Reading a nanobody interface with NPr

The nanobody studied here covers a largely hydrophobic helical patch, and the more polar strand beside it, on NPr, an HPr-related protein of the bacterial phosphotransferase system. All structures and outcomes here are computed by a prediction model, not measured in an assay.

Target sequence: MDKVCRKLIIRNKLGLHARAATKLAQLTQEFESDITVTQGEQCVNAASVMCLMLLASQQGKTVEVCAEGKDAQAALDAVSALFEDRFEEDE

Starting nanobody: EVQLVESGGGLVQPGRSLTLSCAASGFTFLINAMGWYRQAPGKQRELVAAINSVRTVYADSVKGRFTISRDNAKNSIYLQMNSLRPEDTALYYCAAYTDGEEDEEYWGQGTQVTVSS

In silico complex, binder last:
């Protein structure tokens, strides 16, 4: 019910590869909200590294990240920051 | 009862090959994706390879050496591991992701792969 969503852009050169997907999945564990990532018709749980990688998202793609739960806004803000920081990659 | 059972682990010399198998049983929902993770002592668990109906993906460290495949009739996946290196030593876990369940991701107990000269 209290679901918040934001469109985010993949900014890192390698896209949503194993290291980036792992960082996202680990970040979601800091929150109680359910976090999903949607690309086109595919909507996946952000806690699953294999499902994130199977989206095959790459630099420049837009995804929609939604969070639902008592800390949903904090979770979405944290995920947004990770995307802006290129998943902590130099490029 | 939902189960993922891994097999095929063992002790092998560098440069050799192994095939891991994972059989899924007891699932009443469609298995959307399956994959292999590994965890070496003192390290975080990492994805090795994953497969769904559309594509396969691999960790950079195993690309060109490992191949994931799936047999839908047997609800099984396989990991062909060629050109094994000591750094591939780890406990290898099978995982399955389903839609429409409260528990969306399932794990096996793991099979040990040790690469040592």
């Amino acid at each position: 019910m209290d679901k918040v969503c934001r469109k985010l852009i993949i900014r890192n050169k390698l896209g949503l590869h194993a290291r980036a997907a792992t960082k996202l999945a680990q970040l979601t564990q800091e929150f109680e909200s359910d976090i999903t990532v949607t690309q086109g018709e595919q909507c996946v749980n952000a806690a699953s590294v294999m499902c994130l990688m199977l989206l095959a998202s790459q630099q420049g793609k837009t995804v929609e990240v939604c969070a639902e739960g008592k800390d949903a806004q904090a979770a979405l803000d944290a995920v947004s920051a990770l995307f802006e920081d290129r998943f902590e990659e130099d490029e | 009862e939902v189960q993922l059972v891994e097999s095929g682990g063992g002790l092998v010399q560098p440069g050799r090959s192994l095939t891991l198998s994972c059989a899924a049983s007891g699932f009443t929902f469609l298995i959307n994706a399956m994959g292999w993770y590994r965890q070496a002592p003192g390290k975080q668990r990492e994805l090795v390879a994953a497969i769904n109906s559309v594509r396969t993906v691999y960790a950079d460290s195993v690309k060109g050496r490992f191949t994931i495949s799936r047999d839908n009739a047997k609800n099984s996946i396989y990991l062909q591991m060629n050109s094994l290196r000591p750094e591939d030593t780890a406990l290898y876990y099978c995982a399955a992701y389903t839609d429409g369940e409260e528990d969306e991701e399932y794990w096996g107990q793991g099979t040990q792969v040790t690469v040592s000269s």

Numbering runs sequentially along each chain, without an antibody scheme. At the start, binder Tyr37, Leu47, Ala50 and Ala95 surround target Met50, while Ala50, Asn52, Arg55 and Val57 of the CDR2 loop gather around target Leu54. In CDR3, Tyr97 rests against target Asn45 and Cys51, and Glu105 hydrogen-bonds to target Ser48. Each step is compared with the parent, the best design so far.

Step 1, V57E, gives a far poorer predicted binder. Binder Val57 lies against target Met53 and Leu54, and with glutamate there the model finds no reliable arrangement of the complex. A carboxylate probably pays heavily for shedding water beside these nonpolar side chains.

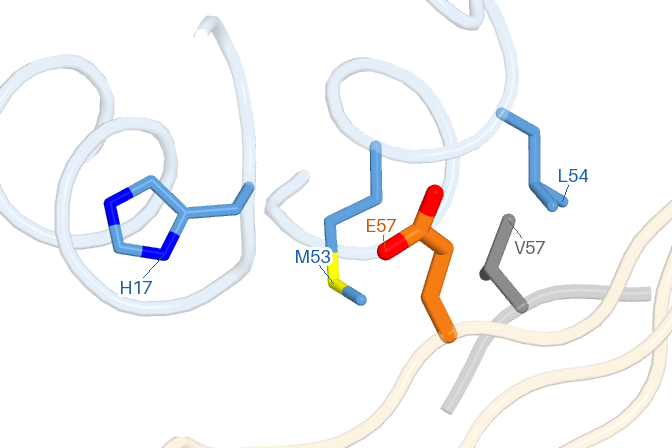
V57E is shown with the old side chain in gray, the new in orange, and target His17, Met53 and Leu54 in blue. These views use one predicted model apiece and draw its polar contacts as dashes; the description keeps to bonds found in a majority of the models.

Step 2, N52E/Y58F/A96S, is strongly disfavored by the calculation. In the parent, Asn52 contacts target Leu54, while binder Tyr58 and Ala96 only graze the helix. The variant cannot be placed confidently. Charge beside the leucine is a plausible cause, but the substitutions are not separated.

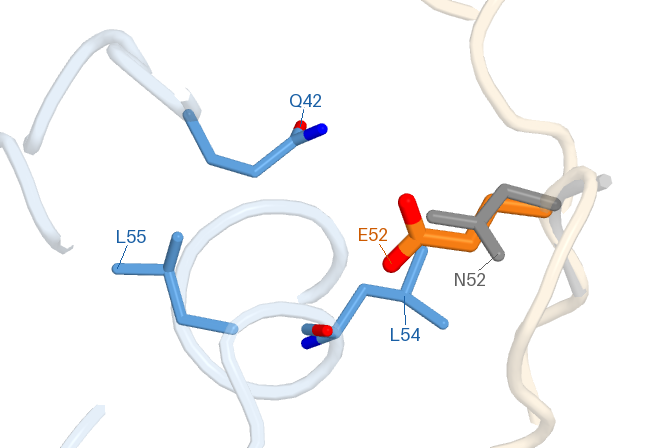
N52E is shown with target Gln42, Leu54 and Leu55.

In step 3, A50V/R55K/Y58L, predicted binding is much weaker. Binder Ala50 fits against target Met50 and Leu54, Arg55 hydrogen-bonds to that leucine's backbone, and binder Tyr58 is peripheral. No dependable complex emerges, perhaps because valine crowds the helix or lysine replaces arginine poorly.

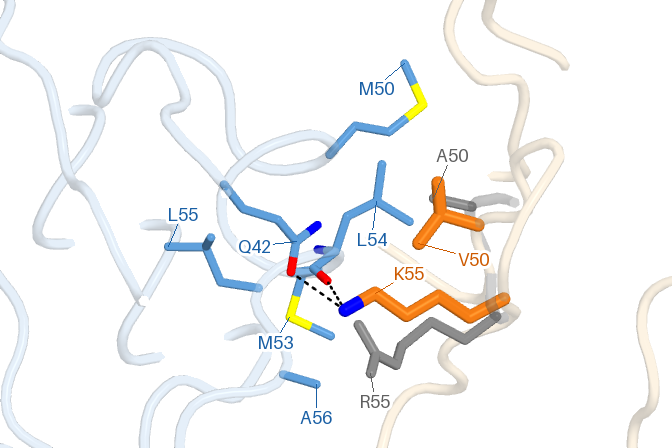
R55K and A50V appear with target Met50, Met53, Leu54 and Ala56.

For step 4, A33K/A50W/R55L, the predicted effect is sharply negative. Two binder alanines near target Met50 and Leu54 become bulky, and the leucine side chain cannot donate arginine's hydrogen bond. Any of these might explain why the binding mode becomes uncertain.

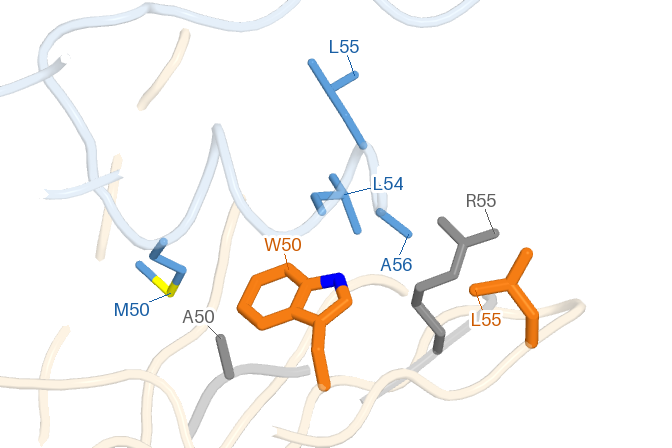
R55L and A50W appear with target Met50, Leu54, Leu55 and Ala56.

Step 5, D99R, yields a better predicted binder and becomes the parent. Asp99 in CDR3 has no steady partner, whereas arginine hydrogen-bonds to the backbone of target Cys43. Its length and donor groups apparently let it reach the strand.

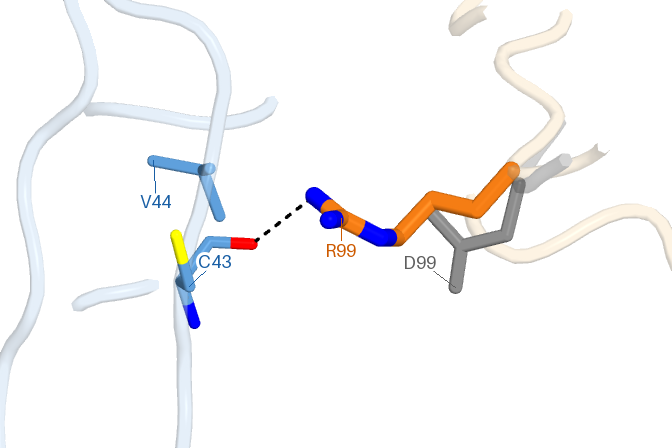
D99R is shown beside target Cys43 and Val44.

Step 6, V54R/E101Y/E102R, is favored by the calculation and carried forward. None of the original residues touches the target consistently. Now binder Arg54 leans on target Gln42, and binder Arg102 forms a salt bridge with target Asp34, while the new tyrosine stays free. Either contact could contribute, since long polar side chains suit these strand residues.

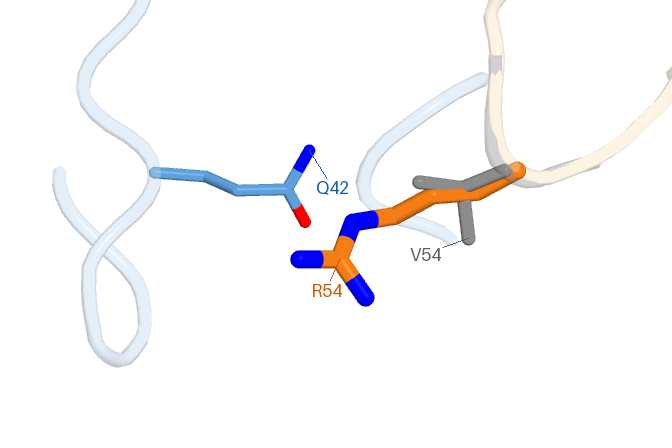
V54R is shown beside target Gln42.

With M34R/G35D/Y97G in step 7, predicted binding is far weaker, and the model loses confidence in the complex. Two charges enter CDR1 positions that skim target Met50, and glycine removes the ring lying on target Cys51, along with tyrosine's hydrogen bond to the target Asn45 backbone. Both buried charge and lost contact are plausible causes.

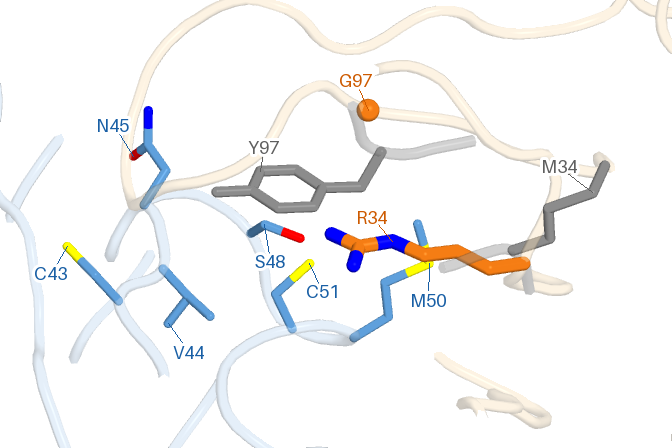
Y97G and M34R appear with target Asn45, Ser48, Met50 and Cys51.

Step 8, R54Y, leaves predicted binding about the same, so the parent keeps arginine. Tyrosine rests on target Gln42 as arginine does, suggesting that this contact needs no positive charge.

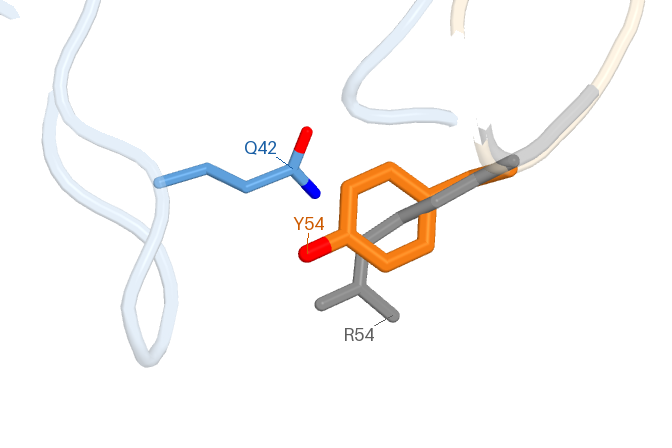
R54Y is shown beside target Gln42.

The calculation strongly disfavors step 9, A50L/R102Y/D103T. The substitutions enlarge the alanine facing the helix, remove the charge paired with target Asp34, and replace an aspartate that hydrogen-bonds to the target Asn45 backbone. With no trustworthy structure, this step alone cannot apportion the loss.

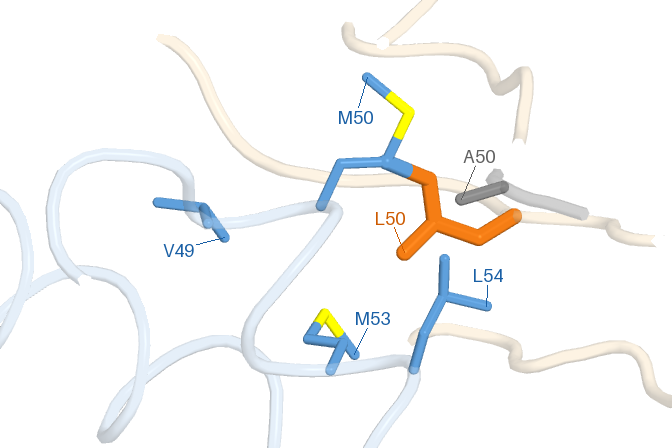
A50L is shown with target Val49, Met50, Met53 and Leu54.

Step 10, A95F, makes a much poorer predicted binder. The methyl group of binder Ala95 touches target Met50, and the phenylalanine variant has no reliable placement. The ring probably takes up space the methionine needs, so matching hydrophobicity is not enough.

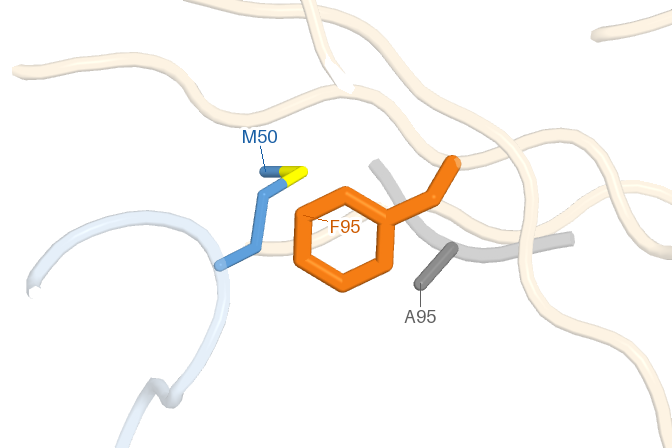
A95F is shown beside target Met50.

In step 11, R54Q, the predicted effect is neutral and the parent stands. Glutamine hydrogen-bonds to target Gln42, where arginine simply lies against it. Such a bond may be worth little more than the bonds to water it replaces.

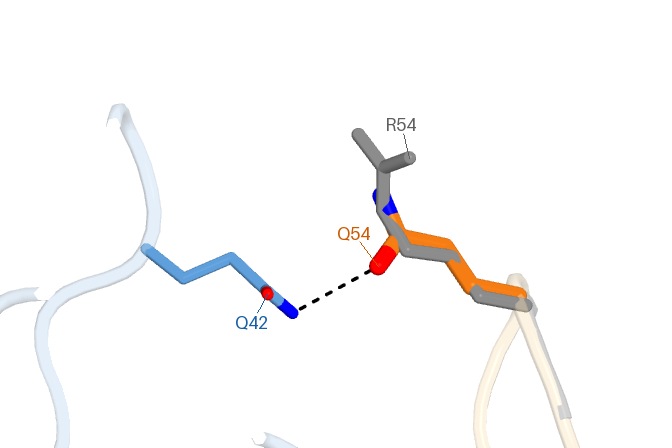
R54Q is shown beside target Gln42.

Step 12 is A50L alone, and predicted binding is far weaker. Alanine sits against target Met50 and Leu54, whereas leucine leaves the complex unresolved, most likely through crowding. This substitution would suffice to explain step 9, though it does not show that the other two were harmless.

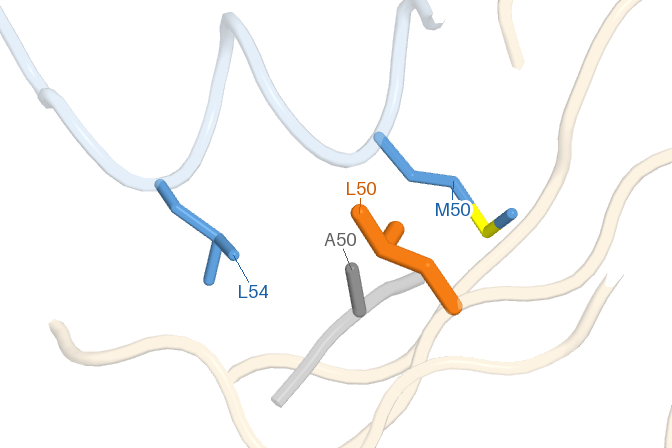
A50L is shown with target Met50 and Leu54.

Step 13, A50R/V57Y/R99F, has a large negative predicted effect. Two small binder residues facing the helix grow, one gaining a charge, and no convincing complex results. Crowding there seems a likelier cause than losing binder Arg99, which by now only brushes target Cys43.

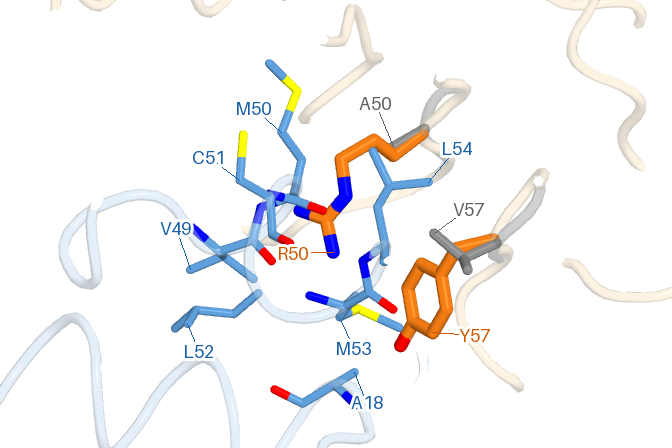
A50R and V57Y appear with target Val49, Met50, Met53 and Leu54.

Step 14, R55F, is disfavored by the calculation. Phenylalanine keeps arginine's contacts with target Leu54 and Ala56 but loses the hydrogen bond to the leucine's backbone. Binder Tyr97 also loses its bond to target Asn45. Arginine seems useful both for its nonpolar stem and for its polar tip.

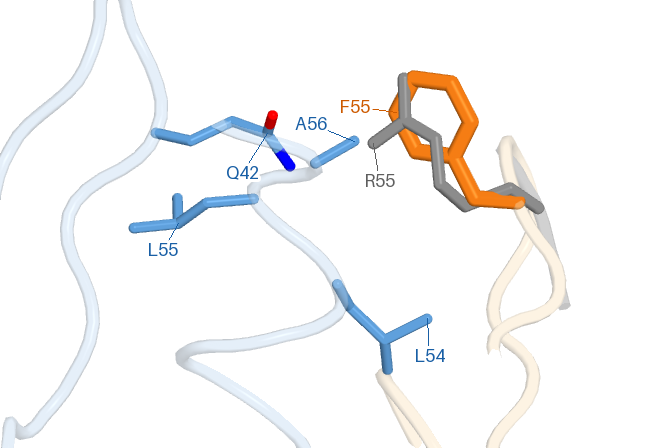
R55F is shown with target Gln42, Leu54, Leu55 and Ala56.

A96Y/R99V/E105N, step 15, is a poorer predicted binder. Binder position 96 still only grazes target Met50, the valine has no steady contact, and the asparagine loses glutamate's hydrogen bond to target Ser48. CDR3 gains some packing, but binder Tyr37 stops packing against target Met50 and binder Tyr97 loses its backbone bond. The serine may prefer a charged acceptor, although that change is not isolated.

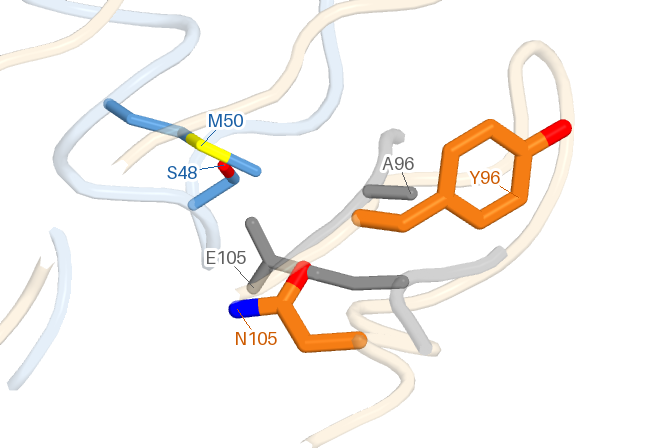
E105N and A96Y appear with target Ser48 and Met50.

With T98V/E104R/E105D in step 16, predicted binding is much stronger, and this design becomes the parent. Binder positions 98 and 104 have no steady contact before or after. Asp105 keeps the hydrogen bond to target Ser48 and now also packs against it, as does binder Tyr97, while binder Asp103 gains a backbone hydrogen bond to target Asn45. The shorter acid may draw CDR3 closer, but the other substitutions could also reshape the loop.

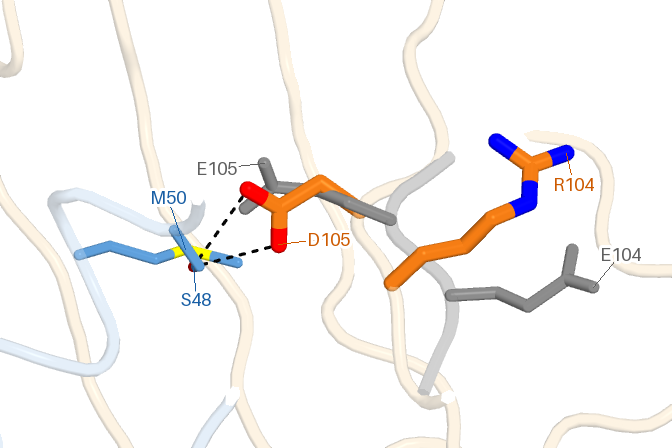
E105D and E104R appear with target Ser48 and Met50.

Step 17, R54K/Y97R/R99G, is heavily disfavored by the calculation. The lysine hardly reaches target Gln42, and binder position 99 is free both before and after. Arg97 retains much of tyrosine's packing but loses target Val44 and the bond to the target Asn45 backbone. Binder Asp103 and Asp105 give up their recent gains, suggesting a loosened loop.

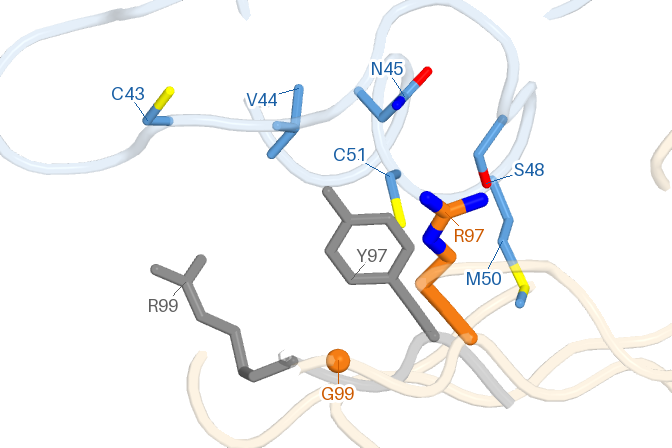
Y97R and R99G appear with target Val44, Asn45, Ser48 and Cys51.

For step 18, Y97T, the predicted effect is strongly negative. Tyrosine spans target Val44, Asn45, Ser48 and Cys51, while threonine reaches only the cysteine. Binder Ala95, Asp103 and Asp105 also lose contacts, and a new backbone bond from binder Arg102 to target Asn45 does not compensate. The ring appears to brace the surrounding loop.

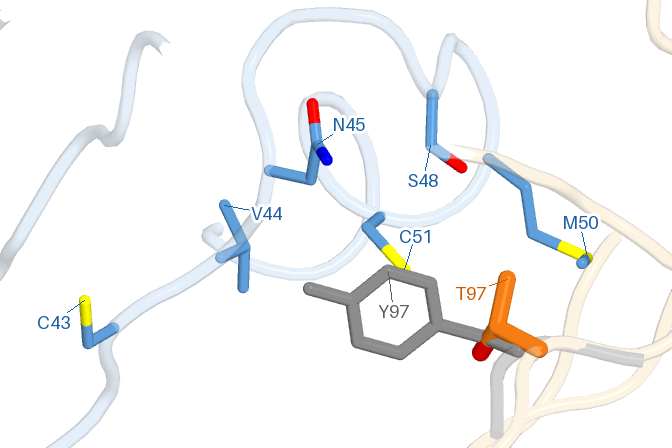
Y97T is shown with target Val44, Asn45, Ser48 and Cys51.

The best design overall comes from step 16. It carries V54R/T98V/D99R/E101Y/E102R/E104R/E105D, has a confidently modelled interface, and is a far better predicted binder than the start.

Final nanobody: EVQLVESGGGLVQPGRSLTLSCAASGFTFLINAMGWYRQAPGKQRELVAAINSRRTVYADSVKGRFTISRDNAKNSIYLQMNSLRPEDTALYYCAAYVRGYRDRDYWGQGTQVTVSS

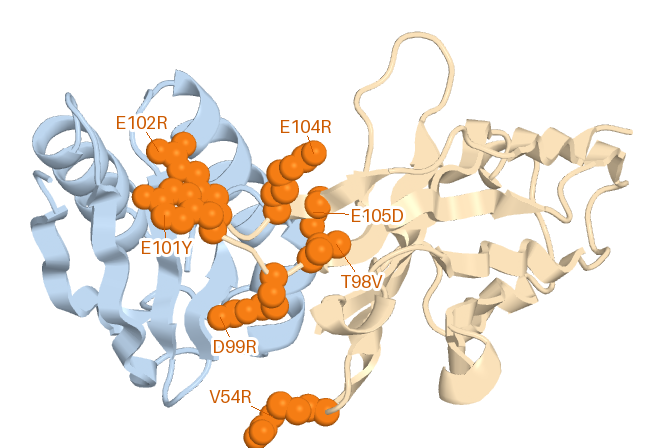
The final complex shows the target in pale blue and the binder in pale orange, with substituted side chains as orange spheres.

The predictions favor a binder that leaves room for target Met50 and Leu54. That means alanine at binder positions 50 and 95 and compact, nonpolar valine at 57, alongside Tyr37 and Leu47, which were never varied. They also favor binder Arg55 and Tyr97, each combining packing with a hydrogen bond to the target backbone.

Around this core, the favored design has a short acid at binder position 105 facing target Ser48 and arginine at 102 facing target Asp34, though both arrived with other substitutions. Arginine is favored over aspartate at binder position 99, even if its contact later fades, and position 54 accepts arginine, tyrosine or glutamine. The changes to avoid are added bulk or negative charge against the hydrophobic helix and removal of the tyrosine that bridges helix and strand.